# Interface replacements in a minibinder against a Ku C-terminal domain-containing protein

The target is a Ku C-terminal domain-containing protein.

Target sequence: MEVLRDRVDQEPVYASELVGVLVAVGREDEAWQEALRHRRWLGGPQWQTLLERRAVMHPEEVIQPYRDLVEQAILNSADKRRYRRAVALLAALRAAYQAAEEAAAFGRYLAEMRRGRAITYGWSPNTPTSLGFGVGRGAGMQTATALIIDGL

Starting binder sequence: NASPAAQRRIKRDLERVADRLIAARPSAEDVILNVISALVEHPEFSAGDEDIQDFLKDLIKRIRRELG

Co-folded model of the target and the binder:
Amino acid sequence: MEVLRDRVDQEPVYASELVGVLVAVGREDEAWQEALRHRRWLGGPQWQTLLERRAVMHPEEVIQPYRDLVEQAILNSADKRRYRRAVALLAALRAAYQAAEEAAAFGRYLAEMRRGRAITYGWSPNTPTSLGFGVGRGAGMQTATALIIDGL
Amino acid sequence: NASPAAQRRIKRDLERVADRLIAARPSAEDVILNVISALVEHPEFSAGDEDIQDFLKDLIKRIRRELG
Repeated sequence: MEVLRDRVDQEPVYASELVGVLVAVGREDEAWQEALRHRRWLGGPQWQTLLERRAVMHPEEVIQPYRDLVEQAILNSADKRRYRRAVALLAALRAAYQAAEEAAAFGRYLAEMRRGRAITYGWSPNTPTSLGFGVGRGAGMQTATALIIDGL
Repeated sequence: NASPAAQRRIKRDLERVADRLIAARPSAEDVILNVISALVEHPEFSAGDEDIQDFLKDLIKRIRRELG
């Protein structure tokens, strides 16, 4: 383990292997923290498996990651299955909102998605009414999905 | 998977959403986003329901055919 951590510190490409080993030995919190630290080095299937595992005890922590994945799926116009992927991610996102006792927030997210805007400035539990609350720099992907869709 | 009766109700709802929106002539992507929003609001739906997923695929093809 310590040799692998040293390798990841020098060459982040090994982050996928470190996370996989931490999961395999049952060190779930450490696996999650390393996955967050090295997110861009993890493949999509591994990342989604980690989200499924984390959602069991920490559903609030997977909400923003799932929102990001939904937007990525919808924006991938080269993907013939993008809406099938988006629906699967939305179902997982709904379950995470429900487990976090924030079911009303999922309904608001869907309304914004229908208008071509996913709320992009970071979601937190009990965030009341402003898109500007706790604003970090919006991901360019989220900005690109701020489409105006006439709600019918 | 939803029960067969629930699957039929979901499919009818999605068709009504699509038909109403196509008549108003929005973009195909607008109609599709509304359809998938309606789908995931059904509590009986799960992403593993391949019957509903196959229906959704065919409905999306129809929407694109009708709106471009």

All structures and binding effects described here are model predictions, and experiments might show something different.

## 1. Leu33Asp, Ser37Ala and Glu50Tyr

In binder helix 2, Leu33 rests against target Ile74, while Ser37 grazes target Leu110, Met113 and Arg114. Glu50, in helix 3, forms a salt bridge with target Arg84.

The three replacements are predicted to diminish binding sharply, so the starting binder remains the working design. No reliable pose emerges. Placing a charge against a hydrophobic residue and removing a salt bridge are both plausible causes.

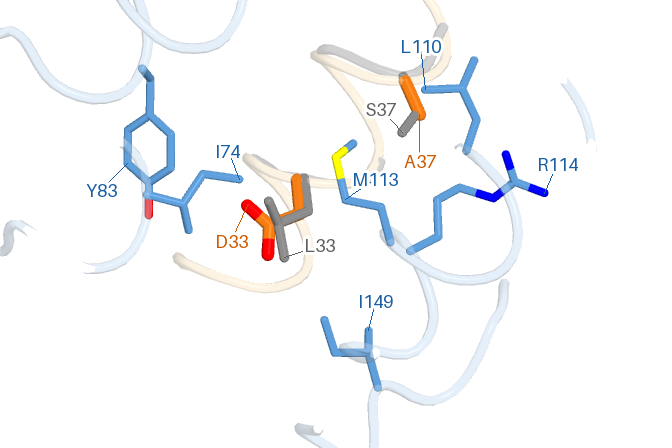
Leu33Asp and Ser37Ala overlaid on the earlier pose near target Ile74, Leu110, Met113 and Arg114, with old side chains gray, new ones orange and target residues blue. The close-ups each come from a single predicted structure, whose polar contacts are dashed; a bond that most other predictions lack is treated as absent in the text.

## 2. Glu29Leu and Gln53Gly

Glu29 in binder helix 2 pairs with target Arg82, and Gln53 in helix 3 lies against target Arg84.

The modelled interaction gets weaker, and neither replacement is kept. In a shifted pose, Leu29 meets target Tyr83, while Gly53 hardly reaches target Arg84. The new contact probably cannot repay the lost salt bridge and side chain, and glycine may also loosen the helix.

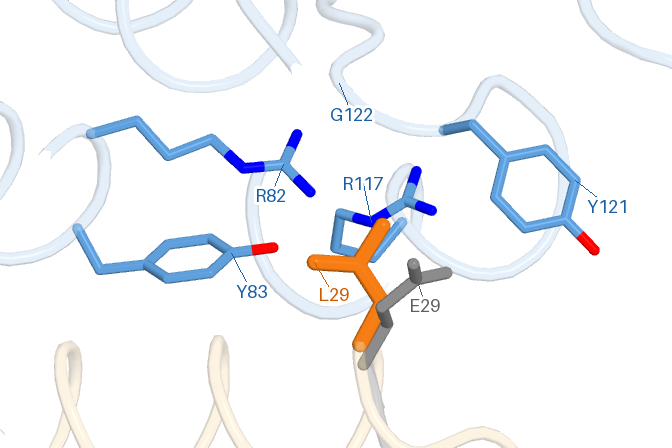
Glu29Leu with target Arg82, Tyr83, Arg117 and Tyr121.

## 3. Leu56His

Leu56, in binder helix 3, makes only marginal contact with target Val87.

Histidine here is predicted to impair binding severely and is dropped. The binder has no dependable placement, and so slight a contact does not explain the loss. Leucine may instead help hold the binder's own helices together.

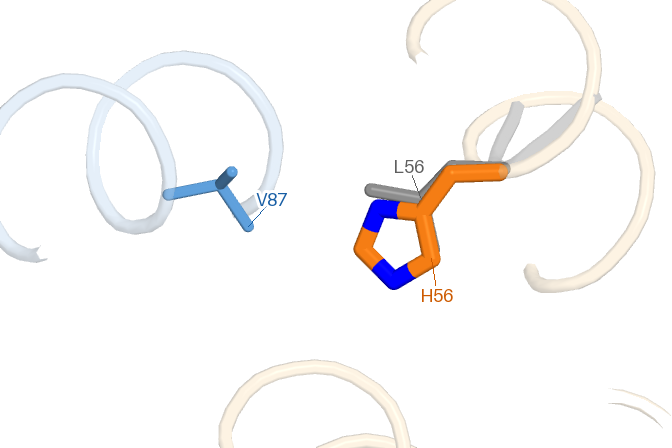
Leu56His overlaid on the earlier pose beside target Val87.

## 4. Leu39Asn and Glu50Asp

Leu39 in binder helix 2 covers target Val87, and binder Glu50 bridges to target Arg84.

This design is predicted to diminish binding and is set aside. The pose moves, and each new residue only brushes the old partner. Polar asparagine likely suits valine poorly, while aspartate keeps the charge but may be too short for the salt bridge.

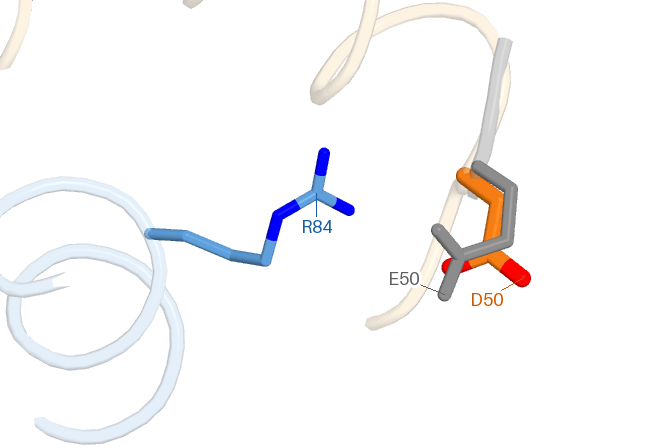
Glu50Asp beside target Arg84, with the earlier binder overlaid on the new pose.

## 5. Ala28Pro and Gln53Met

Ala28, at the start of binder helix 2, has no lasting target contact. Binder Gln53 leans on target Arg84.

The modelled interaction gets stronger, and both replacements enter the working design. Met53 now touches target Val87 as well as Arg84, although binder Val40 loses a backbone hydrogen bond to target Arg94 as the pose adjusts. Flexible, nonpolar methionine plausibly extends the hydrophobic interface. Pro28 gains no steady contact but may stabilize the helix's first turn, so either replacement could contribute.

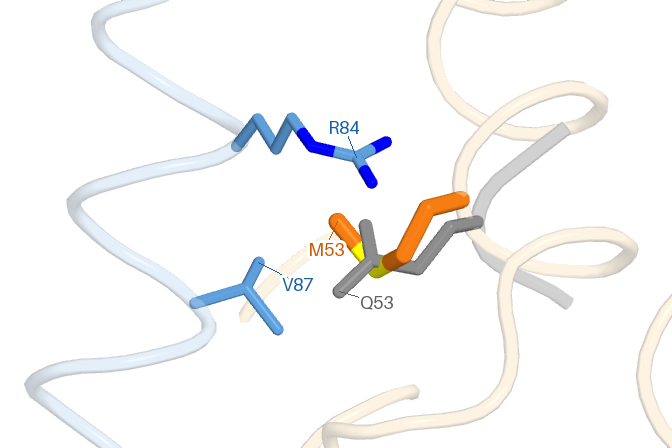
Gln53Met with target Arg84 and Val87.

## 6. Glu29Ile, Ser37Val and Val40Tyr

Along binder helix 2, Glu29 pairs with target Arg82, Ser37 contacts target Leu110 and Arg114, and Val40 sits against target Leu90 and Phe106.

Predicted binding is greatly impaired, and the working design stands. No credible pose is found. Tyrosine may be too large for the space valine fills, though the lost salt bridge or the branched residue at 37 could also matter.

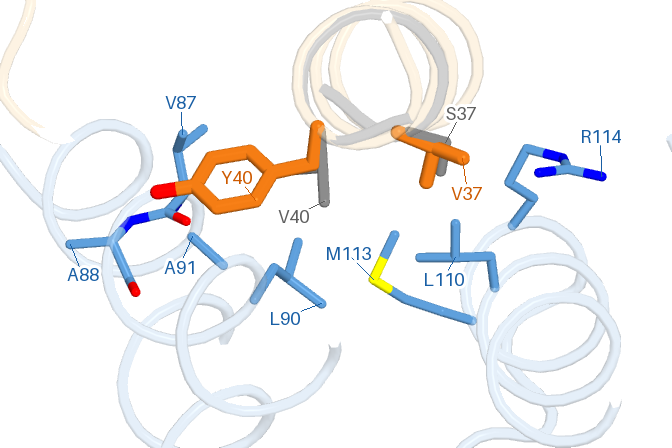
Val40Tyr and Ser37Val overlaid on the earlier pose near target Val87, Leu90, Leu110 and Arg114.

## 7. Ile36Tyr

Ile36, midway along binder helix 2, nestles among target Val87, Leu90 and Met113.

With tyrosine, the modelled interaction gets much weaker, so isoleucine stays. Tyr36 contacts target Tyr83, Ala86 and Val87 in a shifted pose, and target Tyr83 exchanges binder Ile32 for binder Met53. The large ring apparently does not fit the hydrophobic hollow and displaces the binder.

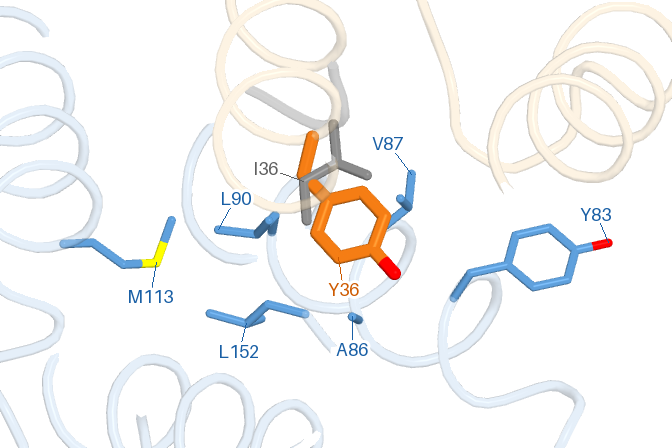
Ile36Tyr among target Tyr83, Ala86, Val87, Leu90 and Met113.

## 8. Leu33Pro, Glu41Lys and Glu50Asn

Binder Leu33 touches target Ile74, Glu41 at the end of helix 2 touches target Leu110, and binder Glu50 pairs with target Arg84.

The combination is predicted to diminish binding greatly and is discarded. The model cannot place the binder with confidence. Proline inside a helix tends to distort it, and losing two acids while adding lysine probably suits this arginine-rich surface poorly.

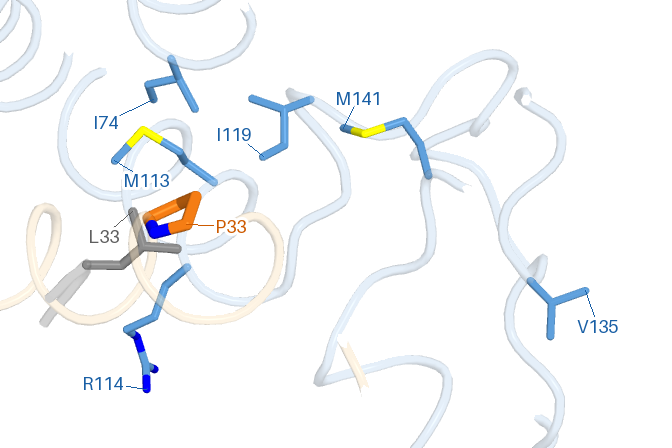
Leu33Pro with target Ile74, Met113 and Arg114.

## 9. Asn34Trp and Ser37Tyr

Asn34 in binder helix 2 lies against target Arg114 and hydrogen-bonds to it. One turn along, Ser37 contacts target Leu110 and Arg114.

The modelled interaction becomes far weaker, and neither replacement is retained. There is no trustworthy pose to inspect, but two bulky rings may prevent the helix from seating.

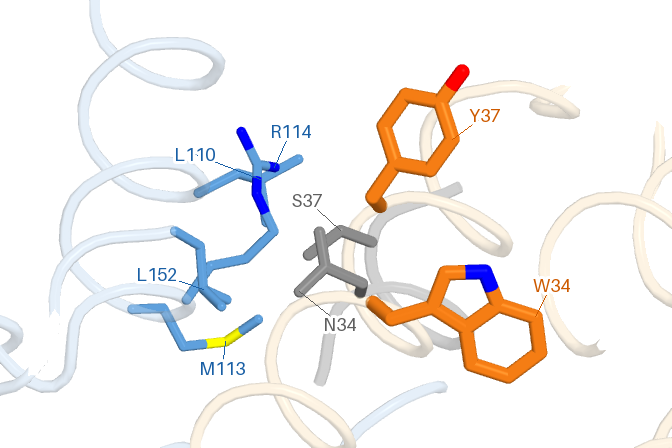
Ser37Tyr and Asn34Trp overlaid on the earlier pose near target Leu110, Met113 and Arg114.

## 10. Glu29Tyr and Asn34Asp

Binder Glu29 holds the salt bridge to target Arg82, and binder Asn34 the hydrogen bond to target Arg114.

Together the replacements are predicted to impair binding heavily, leaving the working design unchanged. In the altered pose, Tyr29 reaches target Ile74 and Ile149, Asp34 forms a salt bridge with target Arg114, and binder Val40 regains its backbone bond to target Arg94. These gains do not explain the result, though losing the pairing with target Arg82 may contribute.

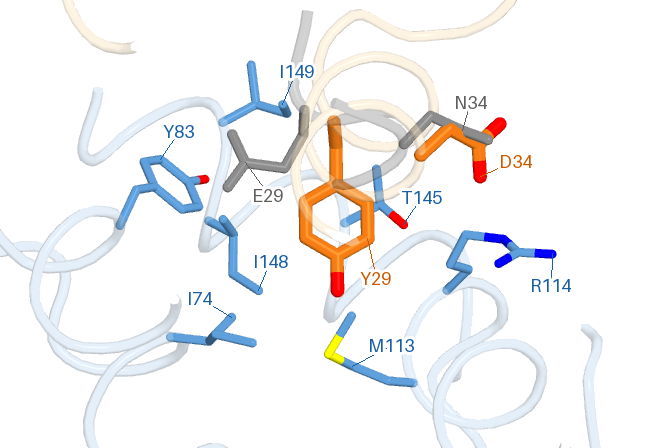
Glu29Tyr and Asn34Asp with target Ile74, Tyr83, Arg114 and Ile149.

## 11. Glu29Tyr, Ile32Tyr and Ile36Glu

In binder helix 2, Glu29 pairs with target Arg82, Ile32 rests on target Tyr83, and Ile36 contacts target Val87, Leu90 and Met113.

The modelled interaction weakens drastically, and the design is dropped. Its pose is uncertain. Burying glutamate among hydrophobic residues is a likely cost, which cannot be separated from the effects of the tyrosines.

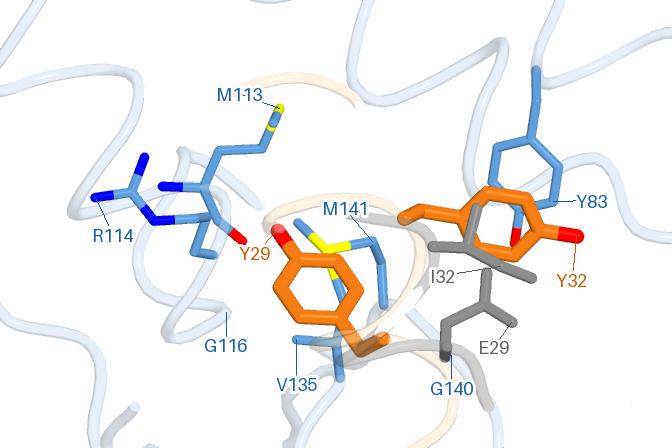
Glu29Tyr and Ile32Tyr overlaid on the earlier pose, with target Tyr83, Met113 and Arg114.

## 12. His42Gln

His42, in the loop after binder helix 2, makes no consistent target contact.

Glutamine is predicted to diminish binding, so histidine remains. As the pose shifts, Gln42 and binder Val40 gain backbone hydrogen bonds to target Arg94. Val40 also meets target Leu110, and binder Ala47 meets target Ala88. The added contacts leave the decline unexplained.

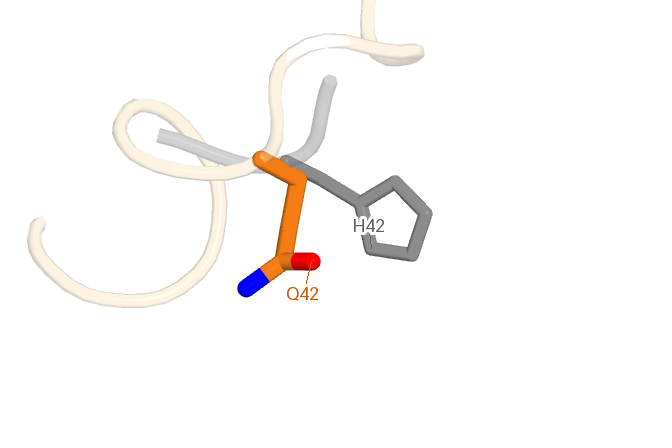
His42Gln, with no target residue near enough to be drawn.

## 13. Leu33Val, Asn34Leu and Arg64Tyr

Binder Leu33 contacts target Ile74, and binder Asn34 hydrogen-bonds to target Arg114. Arg64, in helix 3, puts a positive charge close to target Arg82.

This design is predicted to boost binding and becomes the working design. Val33 touches target Ile74, Met113 and Arg117, Leu34 lies along target Arg114, and Tyr64 has no steady partner. The new pose brings binder Pro26 onto target Tyr121 and binder Asp30 onto target Arg117, and restores the backbone bond between binder Val40 and target Arg94. Reduced charge repulsion and better nonpolar packing may both help, but no replacement is tested alone.

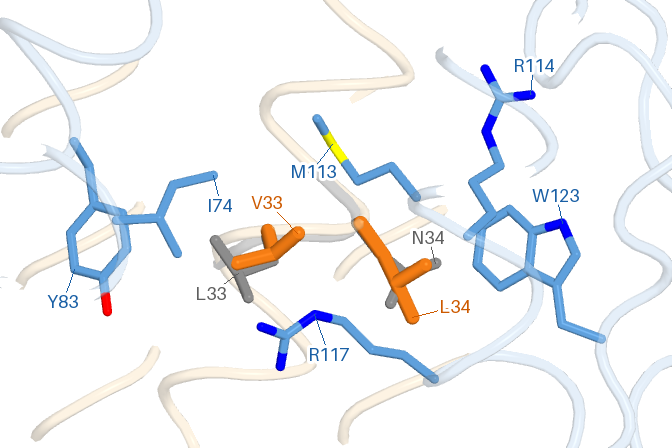
Leu33Val and Asn34Leu near target Ile74, Met113, Arg114 and Arg117, with the earlier binder overlaid on the new pose.

## 14. Glu29Asp and Glu41Tyr

Binder Glu29 now only skims target Arg82 and Arg117. Binder Glu41 touches target Leu110 and forms a salt bridge with target Arg114.

The modelled interaction gets much weaker, and both glutamates stay. No reliable pose results. Trading the salt bridge at 41 for a bulky ring is a plausible cause, although the shorter acid at 29 may share responsibility.

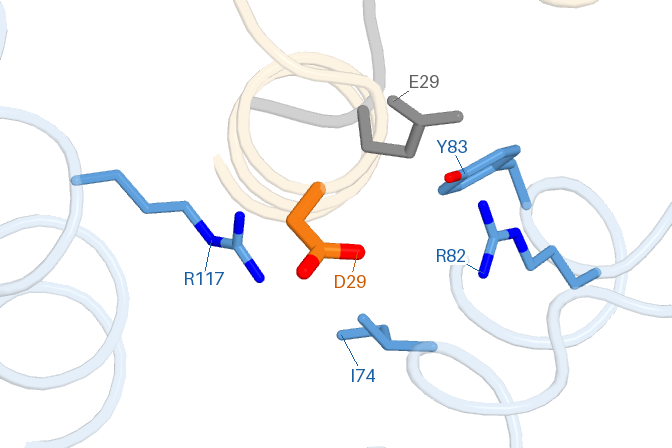
Glu29Asp overlaid on the earlier pose near target Arg82, Tyr83 and Arg117.

## 15. Ser27Glu

Ser27, in the loop before binder helix 2, makes a backbone hydrogen bond to target Tyr121.

Glutamate is predicted to improve binding and joins the working design. The pose shifts, but Glu27 keeps the same bond, so the contacts offer no clear explanation. The added negative charge may complement the target's arginines at a distance.

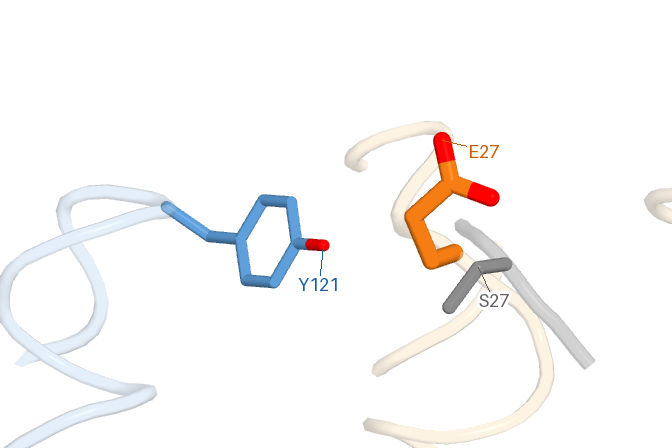
Ser27Glu beside target Tyr121.

## 16. Phe45Tyr

Phe45, in the loop between binder helices 2 and 3, presses on target Val87 and makes a backbone hydrogen bond to target Arg94.

The replacement is predicted to impair binding and is not kept. Tyr45 preserves both contacts, but in the shifted pose binder Leu34 loses target Arg117 and binder Met53 loses target Val87. Accommodating the added hydroxyl may disturb packing elsewhere.

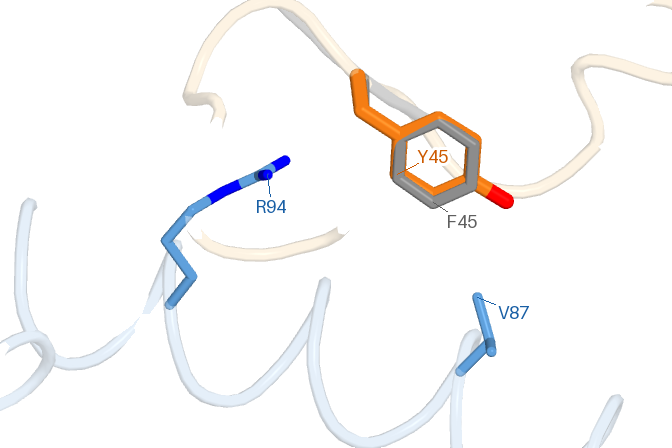
Phe45Tyr near target Val87 and Arg94, with the earlier binder overlaid on the new pose.

## The final design and what the predictions favor

Design 15 is the best overall, with a modelled interaction far stronger than that of the starting binder. It carries Ser27Glu, Ala28Pro, Leu33Val, Asn34Leu, Gln53Met and Arg64Tyr.

Final binder sequence: NASPAAQRRIKRDLERVADRLIAARPEPEDVIVLVISALVEHPEFSAGDEDIMDFLKDLIKRIYRELG

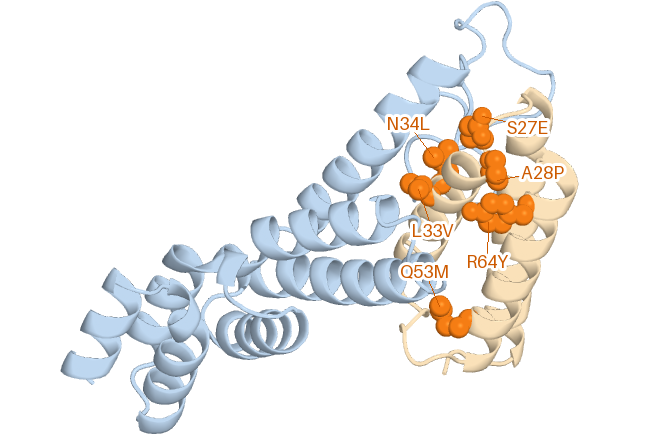
The final complex, with the target pale blue, the binder pale orange and side chains that differ from the start as orange spheres.

The predictions favor a closely fitted, mostly aliphatic center. Binder Ile36, Leu39, Val40, Phe45 and Met53 cover the patch around target Val87, Leu90 and Phe106, while binder Ile32 and Ile60 meet target Tyr83. Binder Val33 and Leu34 extend this nonpolar face toward target Ile74, Met113 and Trp123, and binder Pro26 rests on target Tyr121 and Trp123.

Around that center, they favor acidic side chains. Binder Glu29, Asp30, Glu41 and Glu50 pair with target Arg82, Arg117, Arg114 and Arg84, respectively. Glutamate is also preferred to serine at binder position 27, and a neutral residue at 64 may avoid repulsion. Backbone hydrogen bonds to target Tyr121 and Arg94 secure the two ends of helix 2.

Single replacements argue against tyrosine at binder positions 36 and 45, histidine at 56 and glutamine at 42. Combined replacements suggest, less directly, avoiding large rings on the contact face of helix 2, aspartate or proline at 33, polar residues at 36 and 39, and removal or shortening of the salt-bridging glutamates.